The target is an archaeal SRPBCC domain-containing protein.

Target sequence: MESLKFEVKVVAPLGEVYEAWLDTDTIKKWFSPEAHIDPRLEGAYELFFDPKDHDHMSTKGCTITQFKPKELLGFSWKGPDQYAELMNEPTPSTQVKVDFREENGETRLSLEHTGWGEGEQWAEAREWHRSAWEDVLAQLKSFMSGK

Starting minibinder sequence: DEEEEELEEAMEKLARALVEAGLENFPYIALSALDQIFKAFRKKGKKLKKKKQRKAYRKFRRILKEIREEEEEEQ

Co-folded model of the target and the binder:
Amino acid sequence: MESLKFEVKVVAPLGEVYEAWLDTDTIKKWFSPEAHIDPRLEGAYELFFDPKDHDHMSTKGCTITQFKPKELLGFSWKGPDQYAELMNEPTPSTQVKVDFREENGETRLSLEHTGWGEGEQWAEAREWHRSAWEDVLAQLKSFMSGK
Amino acid sequence: DEEEEELEEAMEKLARALVEAGLENFPYIALSALDQIFKAFRKKGKKLKKKKQRKAYRKFRRILKEIREEEEEEQ
């Protein structure tokens, strides 16, 4: 099934925008209330959306699959509980890639989410994530501009 | 429609609870919480069609944004 693709301009220096995806103290301001990230290829990329239950509503067990400082960040992904059987079992099947490019002292960010299966359930999960990513990227833009 | 009013009231209460807990900025949490409302409606025999669920998602996101902006202006 077709990937999800987004492109946004972030009014902030590239290095700061790139670090906002990797620095756990920063991520807690815009993406997830808790995170465990080891910034290296095959390092952990775990977001915990429910701080009271790390086994649900999280990307626990996800890893960085593409890593090129200030250029590229890719990681595996887990869907929310309602799509967990579809997206996360037996192993996470979707992948997020974020490309960063400097543009006039600001950052152009491209996000692609791939690995969507076929059928109505996959289409629903994909549209759910389209809405979620729109909001997440809007939050990133707001956070970075308000610094 | 009484069913639509019940849904909107639940969404507004949920949105304010998320803002109060400081969780309104985490869309993954917000959208998943809304889906719990849909699950509760199904248990009461009030299944919402997907079209209405999509409309509710859009409205819920708008409500969260408005409440968040309201809180920011008060500070």
């Amino acid at each position: 099934m077709e990937s999800l693709k987004f492109e946004v301009k972030v009014v902030a220096p590239l290095g700061e925008v790139y670090e906002a995806w990797l620095d756990t103290d920063t991520i807690k301001k815009w993406f997830s209330p808790e995170a465990h990230i080891d910034p290296r290829l095959e390092g952990a990329y775990e977001l915990f959306f429910d701080p009271k239950d790390h086994d649900h509503m999280s990307t626990k067990g996800c890893t960085i699959t593409q890593f090129k400082p200030k250029e590229l960040l890719g990681f595996s992904w887990k869907g929310p509980d309602q799509y967990a059987e579809l997206m996360n079992e037996p192993t996470p099947s979707t992948q997020v890639k974020v490309d960063f490019r400097e543009e006039n002292g600001e950052t152009r960010l491209s996000l692609e989410h791939t690995g969507w299966g076929e059928g109505e359930q996959w289409a629903e999960a994909r549209e759910w994530h389209r809405s979620a990513w729109e909001d997440v990227l809007a939050q990133l833009k707001s956070f970075m501009s308000g610094k | 429609d009484e069913e639509e009013e019940e849904l909107e009231e639940a969404m507004e209460k949920l949105a304010r609870a998320l803002v109060e807990a400081g969780l309104e900025n985490f869309p993954y949490i917000a959208l998943s919480a809304l889906d719990q409302i849909f699950k509760a409606f199904r248990k009461k025999g009030k299944k919402l069609k997907k079209k209405k669920q999509r409309k509710a998602y859009r409205k819920f996101r708008r409500i969260l944004k408005e409440i968040r902006e309201e809180e920011e202006e008060e500070q």

Every structure and binding effect described here is computed rather than measured.

Q: The binder's R61, in helix 3, forms salt bridges with the target's E134 and D135 and hydrogen-bonds to the backbone of S131. Is predicted binding increased, decreased or unchanged by R61Y?

A: Decreased, so the starting design remains the baseline, the best so far. The variant has no reliable pose to inspect, but a bulky, neutral ring probably makes a poor partner for this acidic patch.

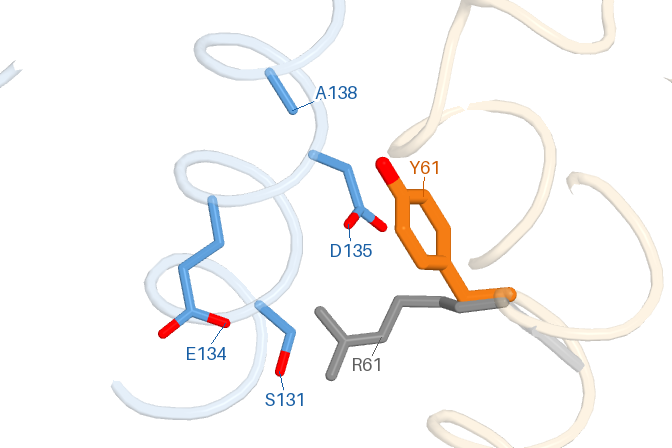
R61Y, laid onto the earlier pose near the target's S131, E134 and D135, with the old side chain gray, the new one orange and target residues blue. Here and below, any dashes link polar atoms that lie close in one sampled model; the text goes by what most predictions agree on, which may be fewer bonds.

Q: The binder's P27, in helix 2, rests against the target's D135 and V136. True or false: with P27E, predicted binding falls below the baseline.

A: True. The new pose is uncertain, though glutamate would plausibly crowd the spot and bring a negative charge up to D135.

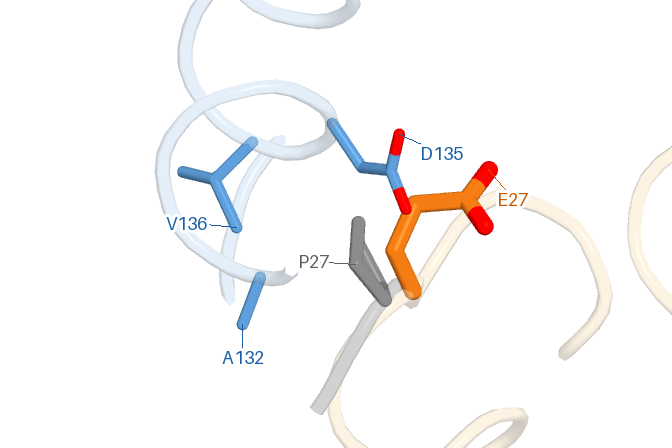
P27E beside the target's A132, D135 and V136.

Q: The binder's K50, in helix 3, pairs with the target's E120 and E124. If K50R were the only edit, would predicted binding stay the same?

A: Yes, roughly, and the baseline stands. Arginine keeps the positive charge, but the pose is too doubtful to say whether the salt bridges survive.

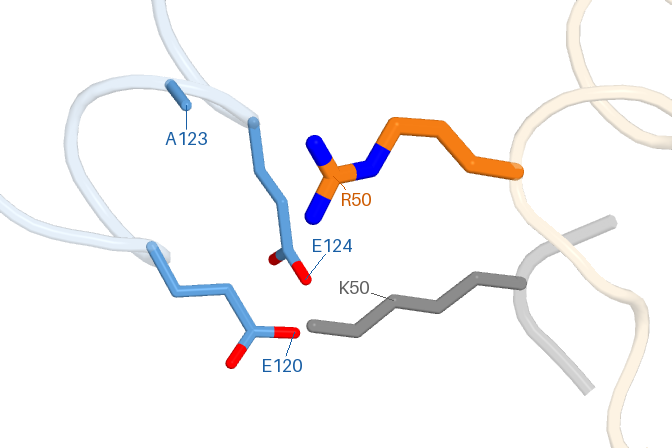
K50R near the target's E120 and E124.

Q: K50Q removes the charge that pairs with those glutamates. Is the binder predicted to become less sticky?

A: No, it is about equally sticky, and K50 stays. Glutamine lies against the target's E124 without a salt bridge, which suggests that these charge pairs add little.

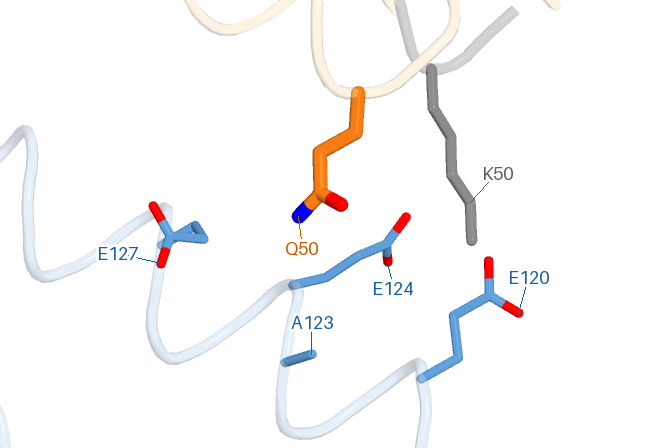
K50Q near the target's E120, E124 and E127.

Q: The binder's Y28, in helix 2, nestles among the target's F49, M57, W77, P80 and W128. Does Y28S reduce predicted affinity?

A: Yes, it does. No dependable pose emerges, but serine is probably too small to fill this largely aromatic pocket.

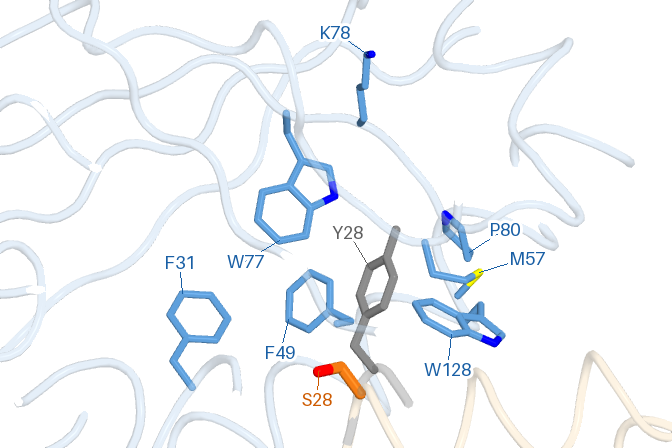
Y28S among the target's F49, M57, W77, P80 and W128.

Q: Y28N puts an amide in the tyrosine's pocket. Does predicted binding rise, fall or hold?

A: It falls, again with an uncertain pose. Asparagine is larger than serine but still short and polar, so the pocket seems to need a broad nonpolar surface.

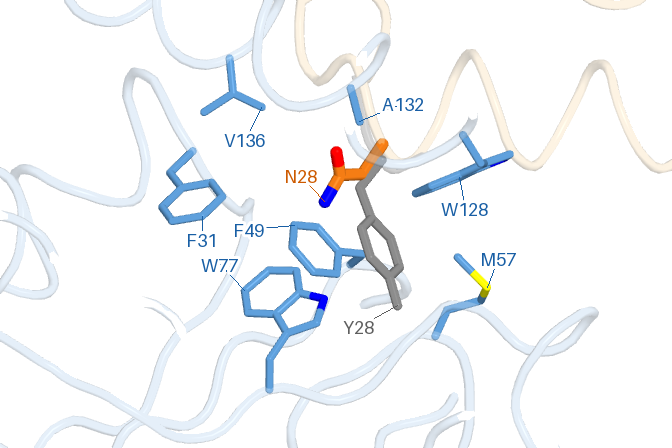
Y28N among the target's F49, M57, W77 and W128.

Q: The binder's F26, in the loop before helix 2, lies across the target's K28, W30, F31, S32 and P33. True or false: F26M weakens predicted binding.

A: True. The model cannot place this variant reliably. Methionine is hydrophobic, but its flexible chain may cover this surface less well than a flat ring.

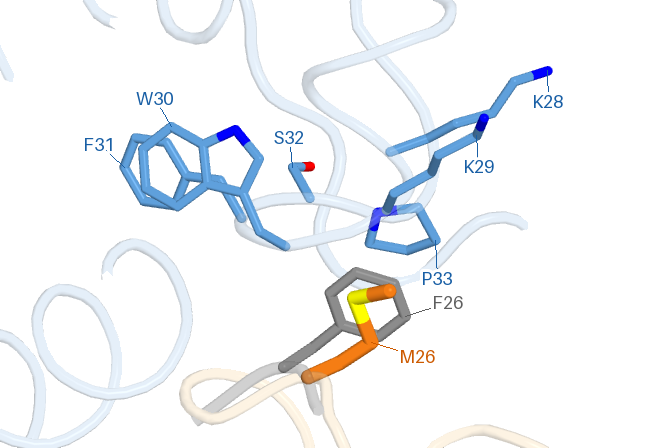
F26M along the target's K28 to P33.

Q: If P27H alone replaced the binder's proline against the target's D135 and V136, would predicted binding remain the same?

A: No, it would decrease. The pose is unresolved, but histidine and glutamate are both larger than proline, which points to limited room.

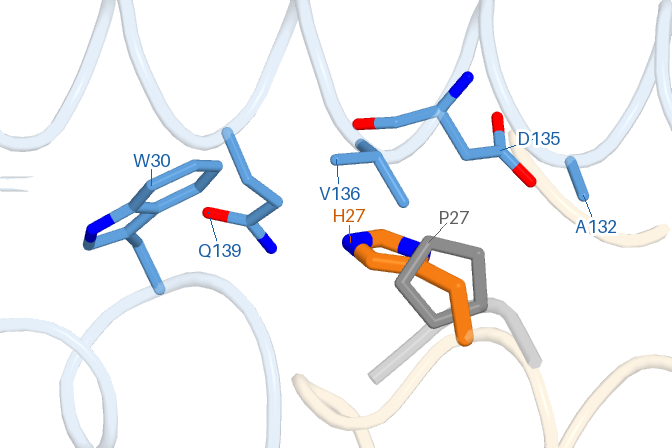
P27H near the target's D135, V136 and Q139.

Q: The binder's L64, in helix 3, makes no lasting contact with the target. With L64R, is the binder expected to be less sticky?

A: No, it is predicted to be far stickier, and this becomes the baseline. R64 forms a salt bridge with the target's D135, probably the main gain, since arginine offers reach and charge that leucine lacks. Elsewhere, the binder's Y28 meets the target's G79 and the binder's I29 meets the target's D50. The improvement comes despite the binder's R54 approaching the target's like-charged R130.

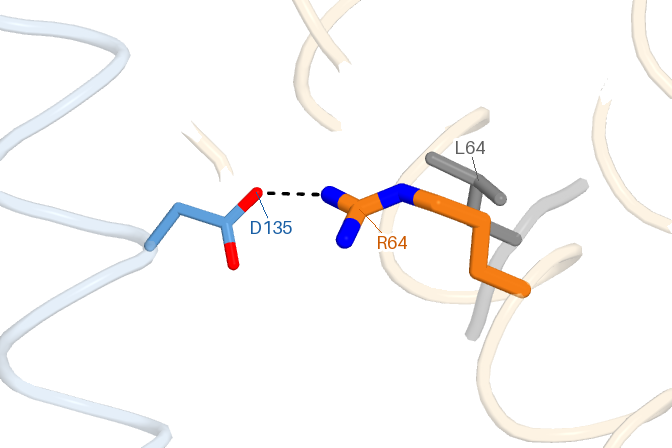
L64R and the target's D135.

Q: In this baseline, the binder's Y28 sits in its pocket and also hydrogen-bonds to the backbone of the target's K78 and G79. Does Y28F reduce predicted affinity?

A: Yes, and the tyrosine stays. F28 keeps the target's F49, W77 and W128 but trades M57, G79 and P80 for F31, A132, W133 and V136. Without a hydroxyl it loses the backbone hydrogen bonds, and the new packing apparently does not make up for them.

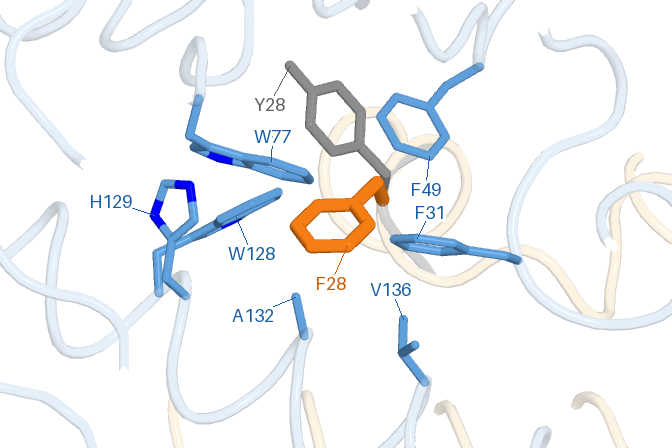
Y28F among the target's F31, F49, W77, W128 and V136.

Q: The binder's P27 still leans on the target's D135 and V136. Is predicted binding increased, decreased or unchanged by P27S?

A: Increased, and S27 joins R64 in the baseline. Serine keeps the packing and adds hydrogen bonds to the target's D135 and the backbone of V136. It is probably small enough to fit where glutamate and histidine do not, while donating bonds that proline cannot. The binder's Y28 also shifts, leaving the target's M57 and the K78 and G79 backbone for contacts with H129 and A132 and a hydrogen bond to W77.

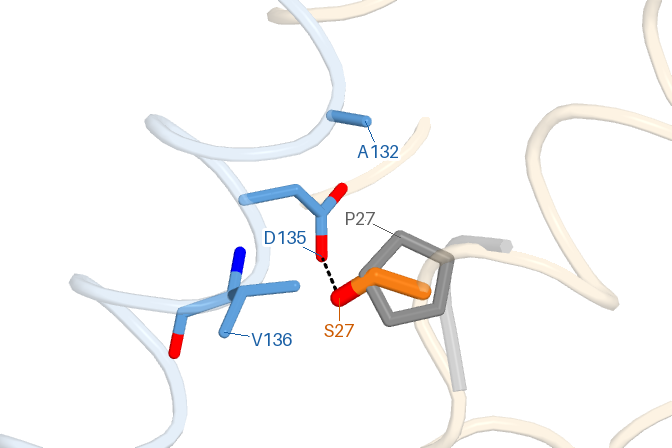
P27S beside the target's A132, D135 and V136.

Q: The binder's Y28 now touches the target's F49, W128, A132 and V136 and hydrogen-bonds to W77 and H129. True or false: on this baseline, Y28F weakens predicted binding.

A: False; predicted binding improves, and F28 is carried forward. The ring packs among the target's F31, F49, W77, W128, A132, W133 and V136, and the binder's N25 gains a hydrogen bond to the backbone of the target's K29.

These are the same ring contacts as in the earlier Y28F trial, so the difference lies in the neighboring edit, P27S. With serine next door, the tyrosine has already given up its backbone bonds and moved toward a nonpolar region, where its hydroxyl may cost more to bury than it returns.

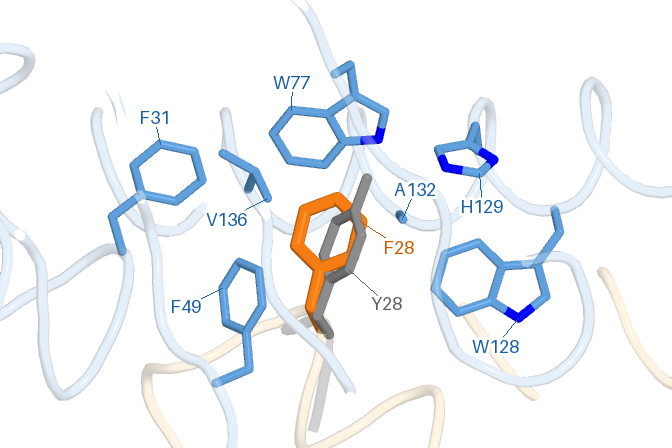
Y28F on the S27 baseline, among the target's F31, F49, W77, W128 and H129.

Q: The binder's R61 now only rests on the target's D135 and A138. If R61G were the sole difference, would predicted binding remain the same?

A: Yes, about the same, and R61 is kept. Glycine merely grazes D135. With the binder's R64 supplying the salt bridge, R61 appears to have become dispensable.

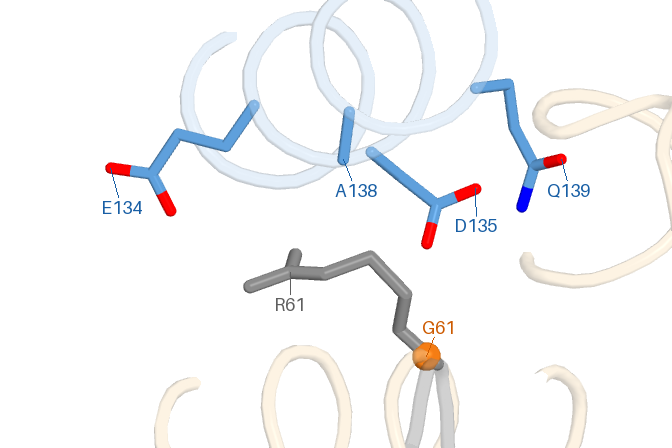
R61G near the target's E134, D135 and A138.

Q: The binder's Y57, in helix 3, lies against the target's S131. With Y57R, is the binder predicted to be less sticky?

A: Yes, less sticky. Arginine touches both S131 and W128 on the target, but the binder's N25 loses its bond to the target's K29 and the binder's L31 loses touch with D135. The contacts at position 57 do not explain the drop, though the losses elsewhere may contribute.

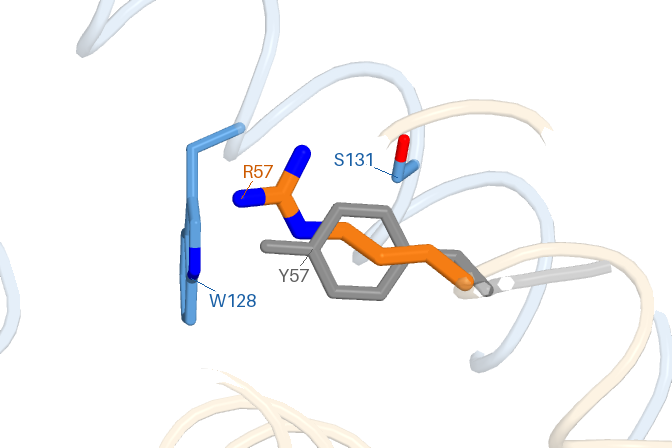
Y57R beside the target's W128 and S131.

Q: The binder's F26 still covers the target's K28 and W30 through P33. Does F26Y reduce predicted affinity?

A: No, it leaves it about as it is, and F26 stays. Tyrosine preserves the packing and adds a hydrogen bond to the backbone of the target's K28, with no clear benefit. Together with F26M, this suggests that the ring is what matters.

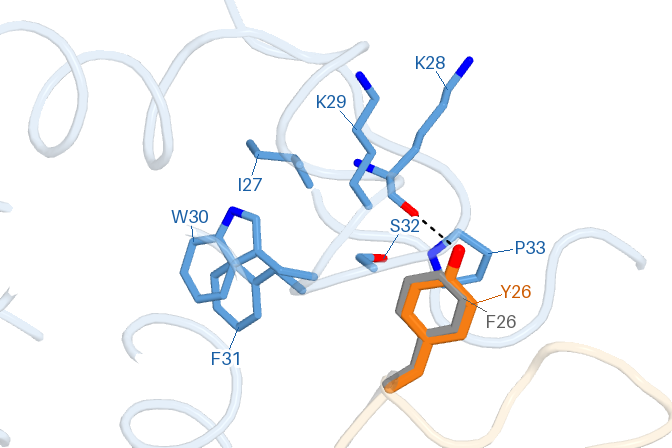
F26Y along the target's I27 to P33.

Q: The binder's L31, in helix 2, fits against the target's W128, S131, A132 and D135. Does predicted binding rise, fall or hold with L31K?

A: It falls sharply. Lysine keeps the target's W128, S131 and A132 and hydrogen-bonds to S131, but it makes no salt bridge with D135. The binder's S27 also loses the target's V136, and the binder's N25 loses the target's K29. An unpaired charge in a hydrophobic contact is the likely cost, unsettling its neighbors too.

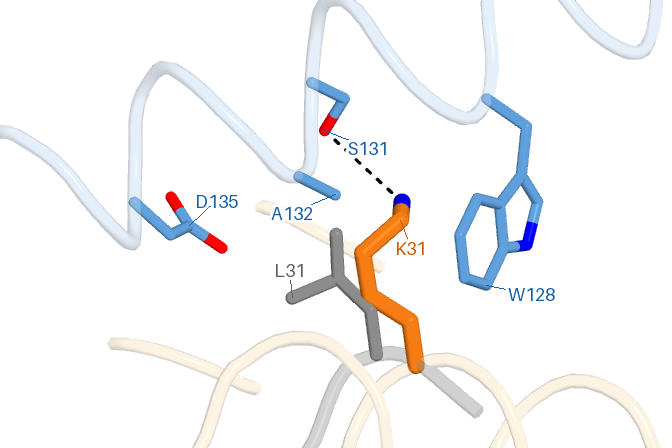
L31K among the target's W128, S131, A132 and D135.

The best design carries P27S, Y28F and L64R. It is predicted to bind far better than the start, and its interface is modelled with confidence.

Final sequence: DEEEEELEEAMEKLARALVEAGLENFSFIALSALDQIFKAFRKKGKKLKKKKQRKAYRKFRRIRKEIREEEEEEQ

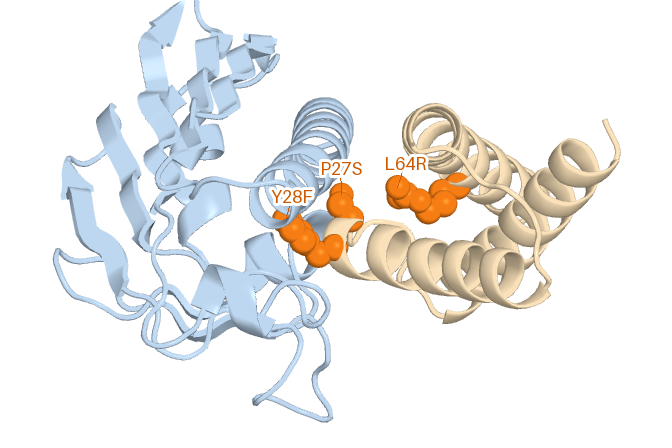
The final complex, with the target pale blue, the binder pale orange and the side chains that differ from the start as orange spheres.

The predictions favor a hydrophobic center built on binder positions 26, 28 and 31. Position 26 wants an aromatic ring across the target's W30 to P33. Position 28 wants one in the pocket lined by the target's F49, W77 and W128, with tyrosine preferred beside the binder's P27 and phenylalanine beside its S27. Position 31 does far better with leucine than lysine against the target's W128 and A132.

Next to that center, the target's D135 is well served by a small hydrogen-bond donor at binder position 27 and an arginine at 64. Binder position 50 tolerates losing its charge, as does 61 in the improved design. The binder's I29 and D35 also touch the target but are untested.

The predictions argue against larger side chains such as glutamate or histidine at 27, short polar ones at 28, methionine at 26, a charge at 31 and arginine in place of Y57. They also argue against tyrosine at 61, at least in the starting design.